Mutations in a minibinder against a VOC domain-containing protein

The target was a VOC domain-containing protein with this sequence: MSILTHFTLGTHDLERAMHFYDQVLAPLGYTRLLEVDGRIAGWGLGAPQFMVGYPRNGEPATASNGLTIGLAAPSRAAIDEFHRRALALGASDEGAPGPRPFAPNAYAAYIRDLDGHKIAASCRQPG

The starting minibinder had this sequence: SDDDEDEEDRQEAIAIIAKARGMSVKQVAKAFKDVSPKLARSTLKALKKAGFSSDPEEQARLRKHGLPAKAYAKWMKTFMIVLEEQSGIDFGLR

Structure prediction before any mutation:
């Protein structure tokens, strides 16, 4: 059970973001479950929790400085593929897949998406 | 006509939401009075794609590779929250 129902990240180009996240989230087991009015789309498992859309106030989207969205991954291989696909689609490398010191068996990768949002995928599975 | 089709889409979306949320059609219709025709069409499209329909036979067909029943309930709950946030319309669906 998660403390989040959903979160929404702003985008400058929803079609571009949809193409990106359709590919990048799939290795983690998340699929697109919602698209409304050409203004917002959502991915998840069962419920659309990872949302991307145009800001409601009509202003250009911005990325929050210091924000990292951490996604659960089912395996180290899924994290490797998440990172590989993201970079292939133009994301910036913010930390290659590898062991991390923040928890036993921690393995994580970090990317910055095409709208400047920092996204991580991690798992705690033994190698 | 376009006006008749828009009203049919609105009524279908209302019926789907009312059934899925255990609310009366009248309650949902009152909330939907401020929903534009475009948003109503988009809402219906999203509902159908997610496996909801007012027709039980169509719903069964839309859910051919479907999830457990509680997953559809979770989807609807999240969808309505997001719809309120994106539209600014108070659906009163607590």
């Amino acid at each position: 059970m998660s403390i989040l129902t959903h979160f929404t990240l702003g985008t400058h180009d929803l079609e571009r973001a949809m193409h990106f996240y359709d590919q990048v989230l799939a290795p983690l087991g998340y699929t697109r479950l919602l698209e409304v009015d050409g203004r917002i789309a959502g991915w998840g498992l069962g419920a659309p929790q990872f949302m991307v859309g145009y800001p409601r106030n009509g202003e250009p989207a911005t990325a929050s400085n210091g924000l990292t969205i951490g996604l659960a991954a089912p395996s180290r291989a899924a994290i490797d593929e998440f990172h590989r696909r993201a970079l292939a689609l133009g994301a910036s490398d913010e930390g290659a897949p590898g062991p991390r010191p923040f928890a036993p068996n921690a393995y994580a990768a970090y990317i910055r998406d095409l709208d400047g949002h920092k996204i991580a995928a991690s798992c705690r599975q033994p190698g | 006509s376009d006006d008749d089709e828009d009203e049919e889409d609105r009524q279908e979306a209302i019926a789907i939401i009312a059934k899925a949320r255990g609310m009366s059609v009248k309650q949902v219709a009152k909330a939907f009075k401020d929903v534009s025709p475009k948003l109503a069409r988009s809402t219906l499209k999203a509902l159908k794609k997610a496996g909801f329909s007012s027709d039980p036979e169509e719903q069964a067909r839309l859910r051919k590779h479907g999830l457990p029943a509680k997953a559809y309930a979770k989807w609807m709950k999240t969808f309505m929250i997001v719809l309120e946030e994106q539209s600014g319309i108070d659906f009163g669906l607590r």

Nothing here rests on a binding measurement, as every structure and outcome was predicted.

(1) V82Q, in helix 5 of the binder, gave a far poorer predicted binder than the starting design, which served as the initial reference. V82 had rested against H6 and M51 of the target, and the glutamine mutant could not be placed on the target with confidence. A likely reason is that this site suited a compact hydrophobic side chain, while a longer amide needed more room and hydrogen-bond partners. Valine stayed.

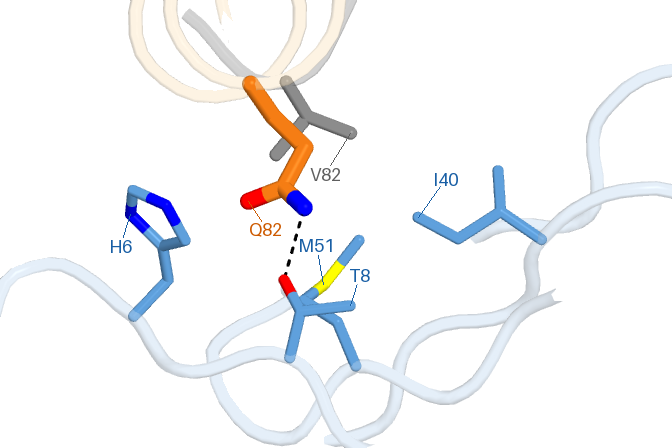
V82Q beside target H6, T8, I40 and M51, with the old side chain in gray, the new one in orange and target residues in blue. Dashes in these pictures mark polar contacts in a single prediction; the text counts only contacts that most of the models share.

(2) K38H, in binder helix 3, was predicted to be tolerated. The lysine had lain against D37, in a target loop, and formed a salt bridge with it, whereas histidine made a hydrogen bond to the same residue. One polar interaction apparently stood in for another. With nothing gained, the reference kept K38.

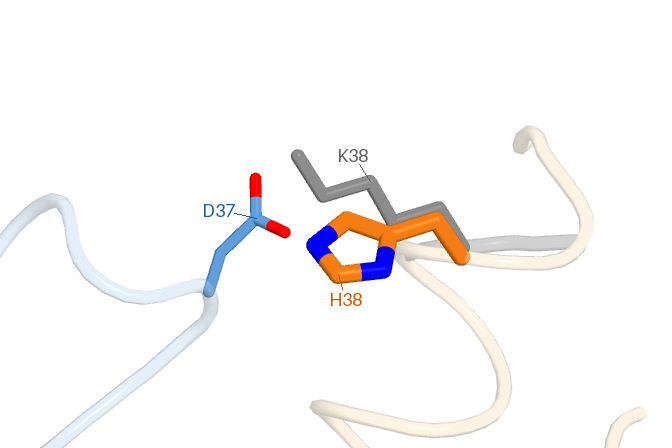
K38H next to target D37.

(3) Predicted binding was reduced by K74I in helix 5. K74 had contacted the target loop residue A47, and with isoleucine there was no reliable model of the complex. A short side chain that branches next to the backbone may have been unable to reach along this loop as lysine did. The mutation was dropped.

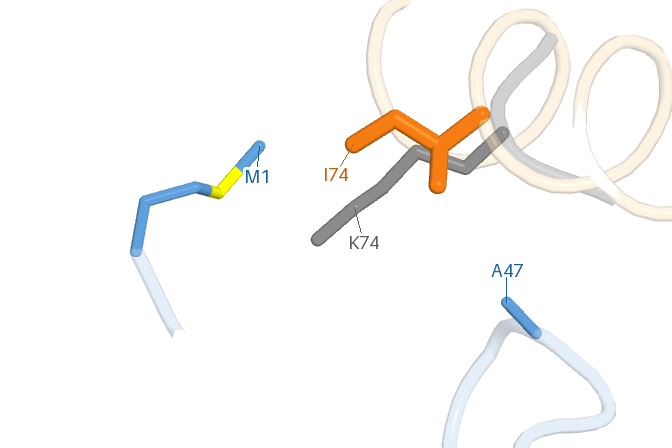
K74I with target M1 and A47.

(4) F79L, also in helix 5, left predicted binding essentially unchanged. The phenylalanine had covered both L34 and V36 on a target strand, while leucine kept only the contact with L34. A smaller hydrophobic residue seemed to be enough here, but it offered no advantage, so F79 remained.

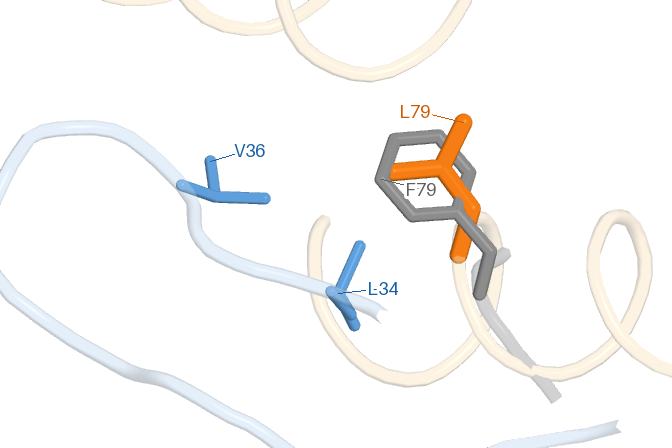
F79L opposite target L34 and V36.

(5) The K74W mutant was about as good a predicted binder as the reference. Tryptophan preserved the contact with target A47 and extended to Q49, although the extra contact brought no clear benefit. This suggested that a positive charge was dispensable at binder position 74, and that the trouble with isoleucine lay in its shape. The reference retained lysine.

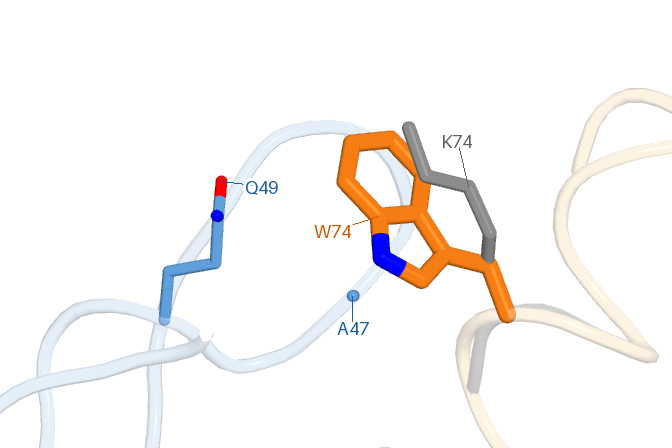
K74W alongside target A47 and Q49.

(6) Combining S42E in helix 3 with F79L was predicted to be severely damaging. Binder S42 had sat against target D37 and hydrogen-bonded to it, and F79 had covered target L34 and V36, but the double mutant had no dependable binding mode. Because F79L alone had been tolerated, suspicion fell on S42E, which replaced a small hydrogen-bond donor with a larger, negatively charged group beside an aspartate. A joint effect could not be excluded, and neither mutation was kept.

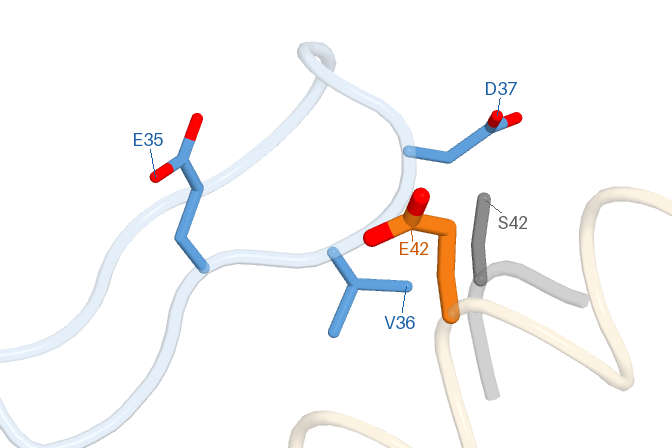
S42E near target E35, V36 and D37.

(7) I81P sharply reduced predicted binding. Binder I81 had only grazed target H6, so there was little direct contact to lose, yet the mutant's position on the target became uncertain. Proline lacks the backbone amide hydrogen that a helix uses for hydrogen bonding. It probably distorted helix 5, which carried most of the interface, and it was not retained.

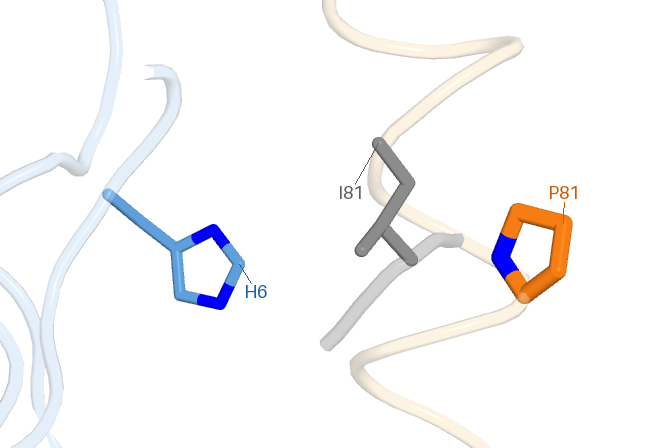
I81P beside target H6.

(8) T78L, in helix 5, made a much poorer predicted binder and was discarded. The threonine had nestled against P48 in a target loop, and no trustworthy complex emerged for leucine. Its bulky, forked side chain may have fitted badly here, or covered polar backbone groups of the target without offering them a hydrogen bond.

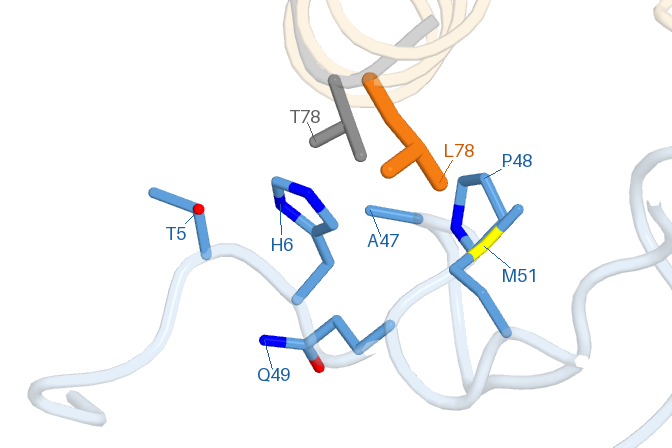
T78L, laid onto the reference's pose, among target T5, H6, A47, P48, Q49 and M51.

(9) I81A was predicted to be damaging, though less so than proline at the same position. The model could not settle on a placement for this mutant, and the marginal contact between I81 and target H6 did not explain the loss. Since alanine favors helices, the isoleucine's bulk may have mattered in itself, perhaps by supporting neighboring side chains. I81 stayed in the reference.

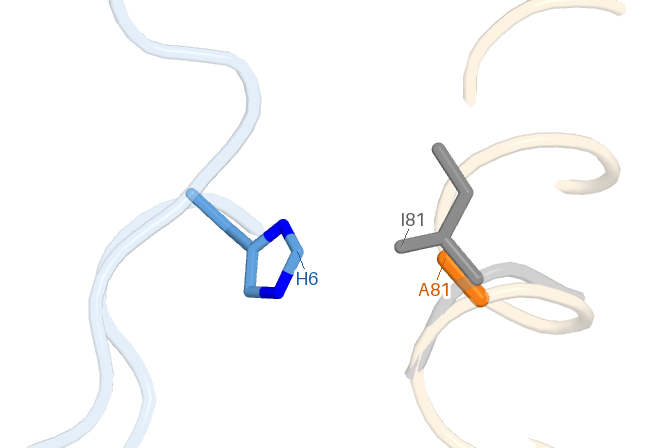
I81A next to target H6.

(10) Together, A71D and K74R in helix 5 improved predicted binding. A71 had scarcely reached target G46, whereas the aspartate packed against it. Arginine maintained the lysine's contact with target A47 and added a hydrogen bond to the backbone of L45, an interaction well suited to its long reach and guanidinium group. The pair plausibly held this target loop more closely, but neither mutation was tested alone, so the credit could not be divided. The double mutant became the reference.

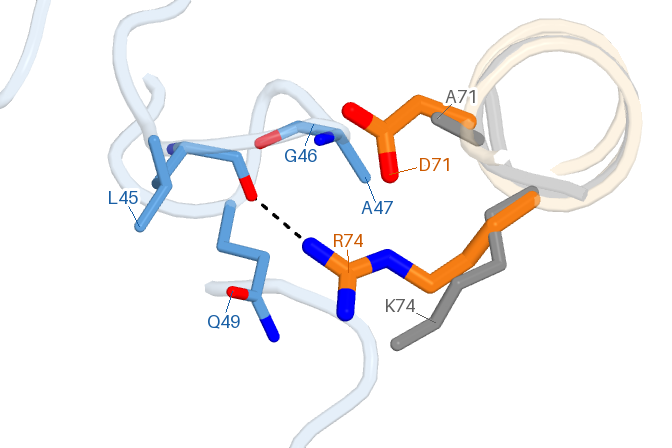
K74R and A71D along target L45, G46, A47 and Q49.

(11) Against this new reference, E85L in helix 5 was a far poorer predicted binder. E85 had hydrogen-bonded to target H6 and, through its own backbone, to target R56. The leucine mutant yielded no convincing arrangement of the two chains. Leucine's side chain cannot accept a hydrogen bond, so losing the polar partner for H6 was a reasonable explanation. Glutamate was retained.

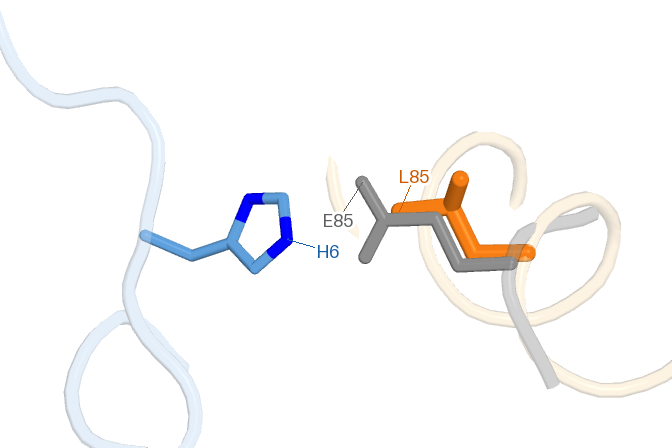
E85L facing target H6.

(12) F79L, now in the background of D71 and R74, was again predicted to be tolerated. F79 had leaned on target L34 in this reference, and leucine only brushed L34 and V36. Elsewhere, binder L39 picked up target D37, while binder V82 exchanged target H6 and M51 for L34 and I40. These adjustments may have compensated for the smaller side chain. The reference did not change.

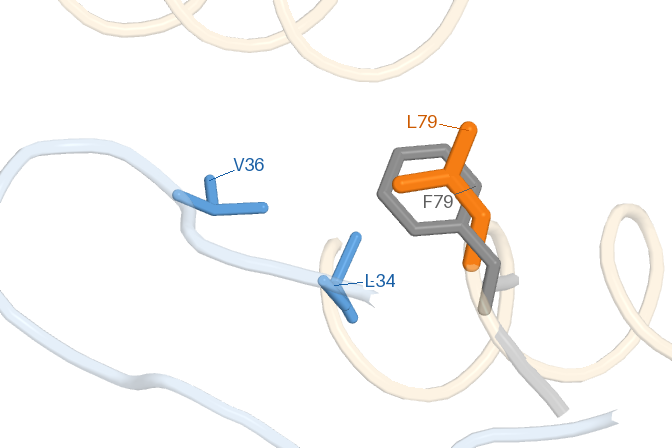
F79L with target L34 and V36.

(13) Predicted binding was greatly improved by S87F in helix 5. The serine had made only glancing contact with target R56, but the phenyl ring lay against target V36, D37, R39 and I40. It seemed to occupy a patch the serine had left unused, formed by two hydrophobic side chains and the nonpolar portions of two charged residues. Binder L39 also gained contact with target D37, and binder V82 with target L34 and I40, while V82 lost target H6 and binder S42 lost a hydrogen bond to the D37 backbone. S87F joined A71D and K74R in the reference.

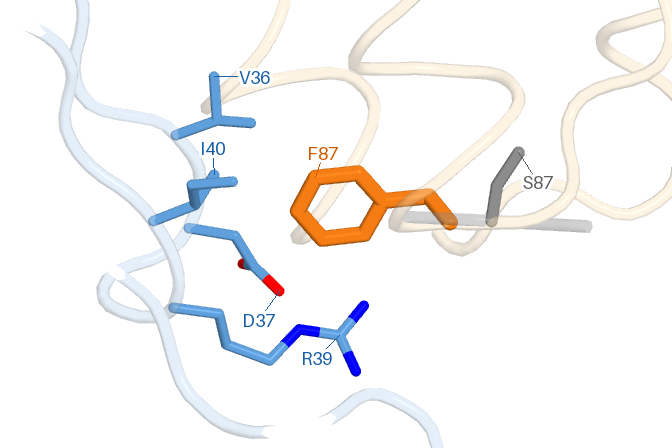
S87F and target V36, D37, R39 and I40.

(14) T78Q was predicted to be advantageous. Glutamine kept the threonine's contact with target P48 and added hydrogen bonds to the backbone of both T5 and P48. Given the poor result with leucine, added size alone was unlikely to be the reason. More probably, a flexible side chain with an amide at its tip could reach and satisfy backbone groups on two target loops. This mutant took over as the reference.

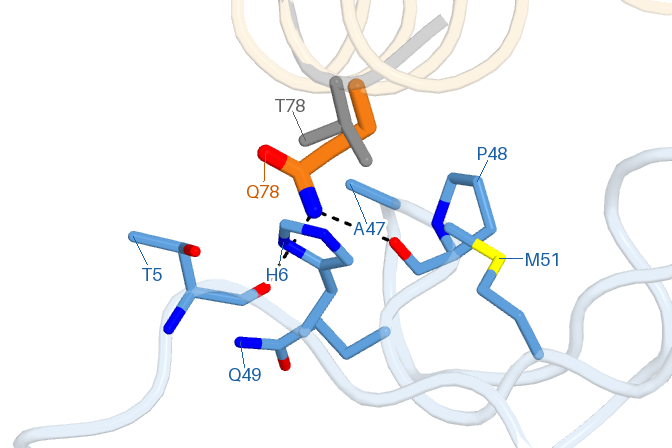
T78Q among target T5, H6, A47, P48, Q49 and M51.

(15) With F87E, predicted binding was heavily reduced. The ring's packing against target V36, D37, R39 and I40 disappeared, and the glutamate put a negative charge close to D37. Binder W75 also lost contact with target L34, binder Q78 gained target A47, and the hydrogen bond from binder S42 moved from the side chain of D37 to its backbone. Lost packing and charge repulsion probably both contributed, and F87 was kept.

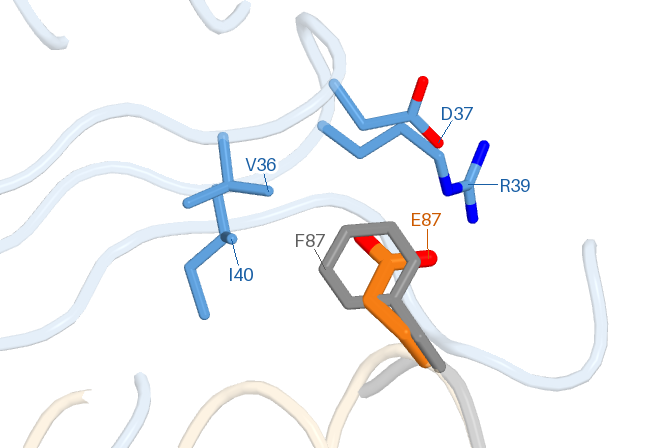
F87E near target V36, D37, R39 and I40.

(16) R74W made no appreciable difference to predicted binding. Tryptophan gave up the arginine's hydrogen bond to the target L45 backbone but spread over G46, A47 and Q49. In addition, binder L67 reached target G46 and binder W75 reached target A47. Broader packing apparently balanced the missing hydrogen bond, in keeping with the earlier tolerance of tryptophan here. Arginine remained in the reference.

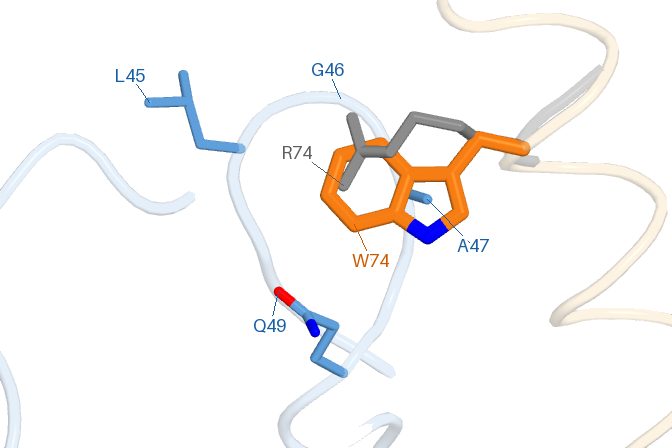
R74W beside target L45, G46, A47 and Q49.

(17) F87Q was predicted to be strongly damaging. Glutamine only skimmed target V36, D37 and R39, and no longer reached I40. As with glutamate, binder W75 lost target L34 and binder S42 switched its hydrogen bond to the D37 backbone. Since a neutral side chain also fared badly, repulsion was unlikely to be the whole explanation for F87E, and loss of the large hydrophobic ring was the probable common cause. The mutation was not adopted.

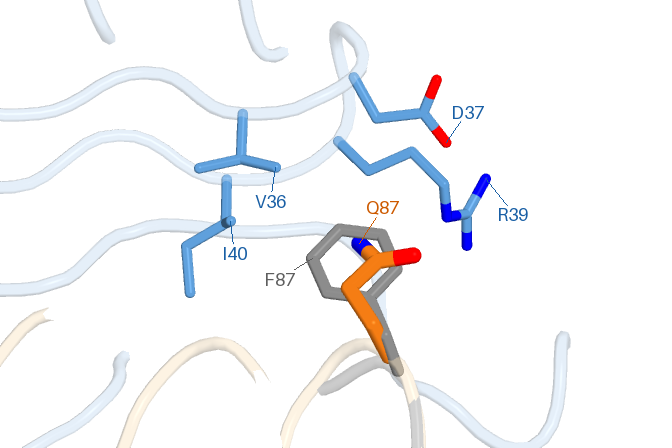
F87Q with target V36, D37, R39 and I40.

The best design overall was mutant 14, which carried A71D, K74R, T78Q and S87F. It was a far better predicted binder than the starting design, and its interface was modelled with confidence.

Its sequence was: SDDDEDEEDRQEAIAIIAKARGMSVKQVAKAFKDVSPKLARSTLKALKKAGFSSDPEEQARLRKHGLPAKDYARWMKQFMIVLEEQFGIDFGLR

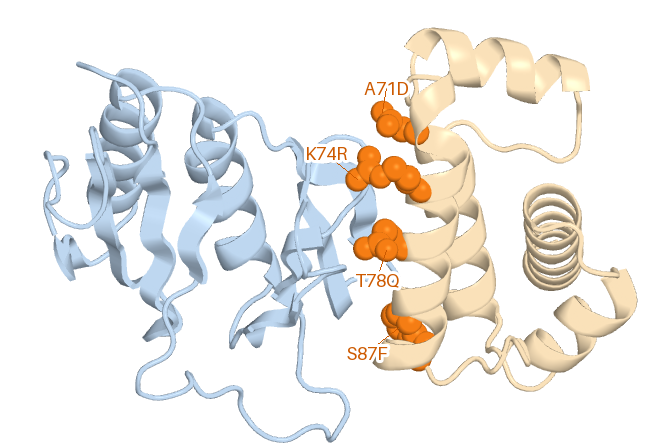
The whole final complex, with the target in pale blue, the binder in pale orange and the side chains that differ from the start as orange spheres.

Taken together, the predictions favored a binder that laid hydrophobic side chains from helix 5 on the target's strands and offered hydrogen bonds to the surrounding loops. The largest gain came from phenylalanine at binder position 87, over target V36, D37, R39 and I40. Nearby, compact V82 met target L34, I40 and M51, and position 79 accepted either phenylalanine or leucine. Binder W75, on target L33, L34 and P48, also belonged to the interface, as did binder L39 and Q86, but none of these was varied.

At the loops, the predictions favored glutamine at binder position 78 for the backbone of target T5 and P48, and glutamate at 85 for target H6. Binder D71 with R74 suited the target stretch from L45 to A47, with tryptophan a comparable choice at 74. On helix 3, target D37 was served by hydrogen-bonding partners, namely serine at 42 and lysine or histidine at 38.

The binder changes that the predictions disfavored were glutamine at 82 or 87, leucine at the polar positions 78 and 85, isoleucine at 74, and proline or alanine at 81. They also argued against an acidic side chain near target D37, seen directly at position 87 and inferred from a double mutant at position 42.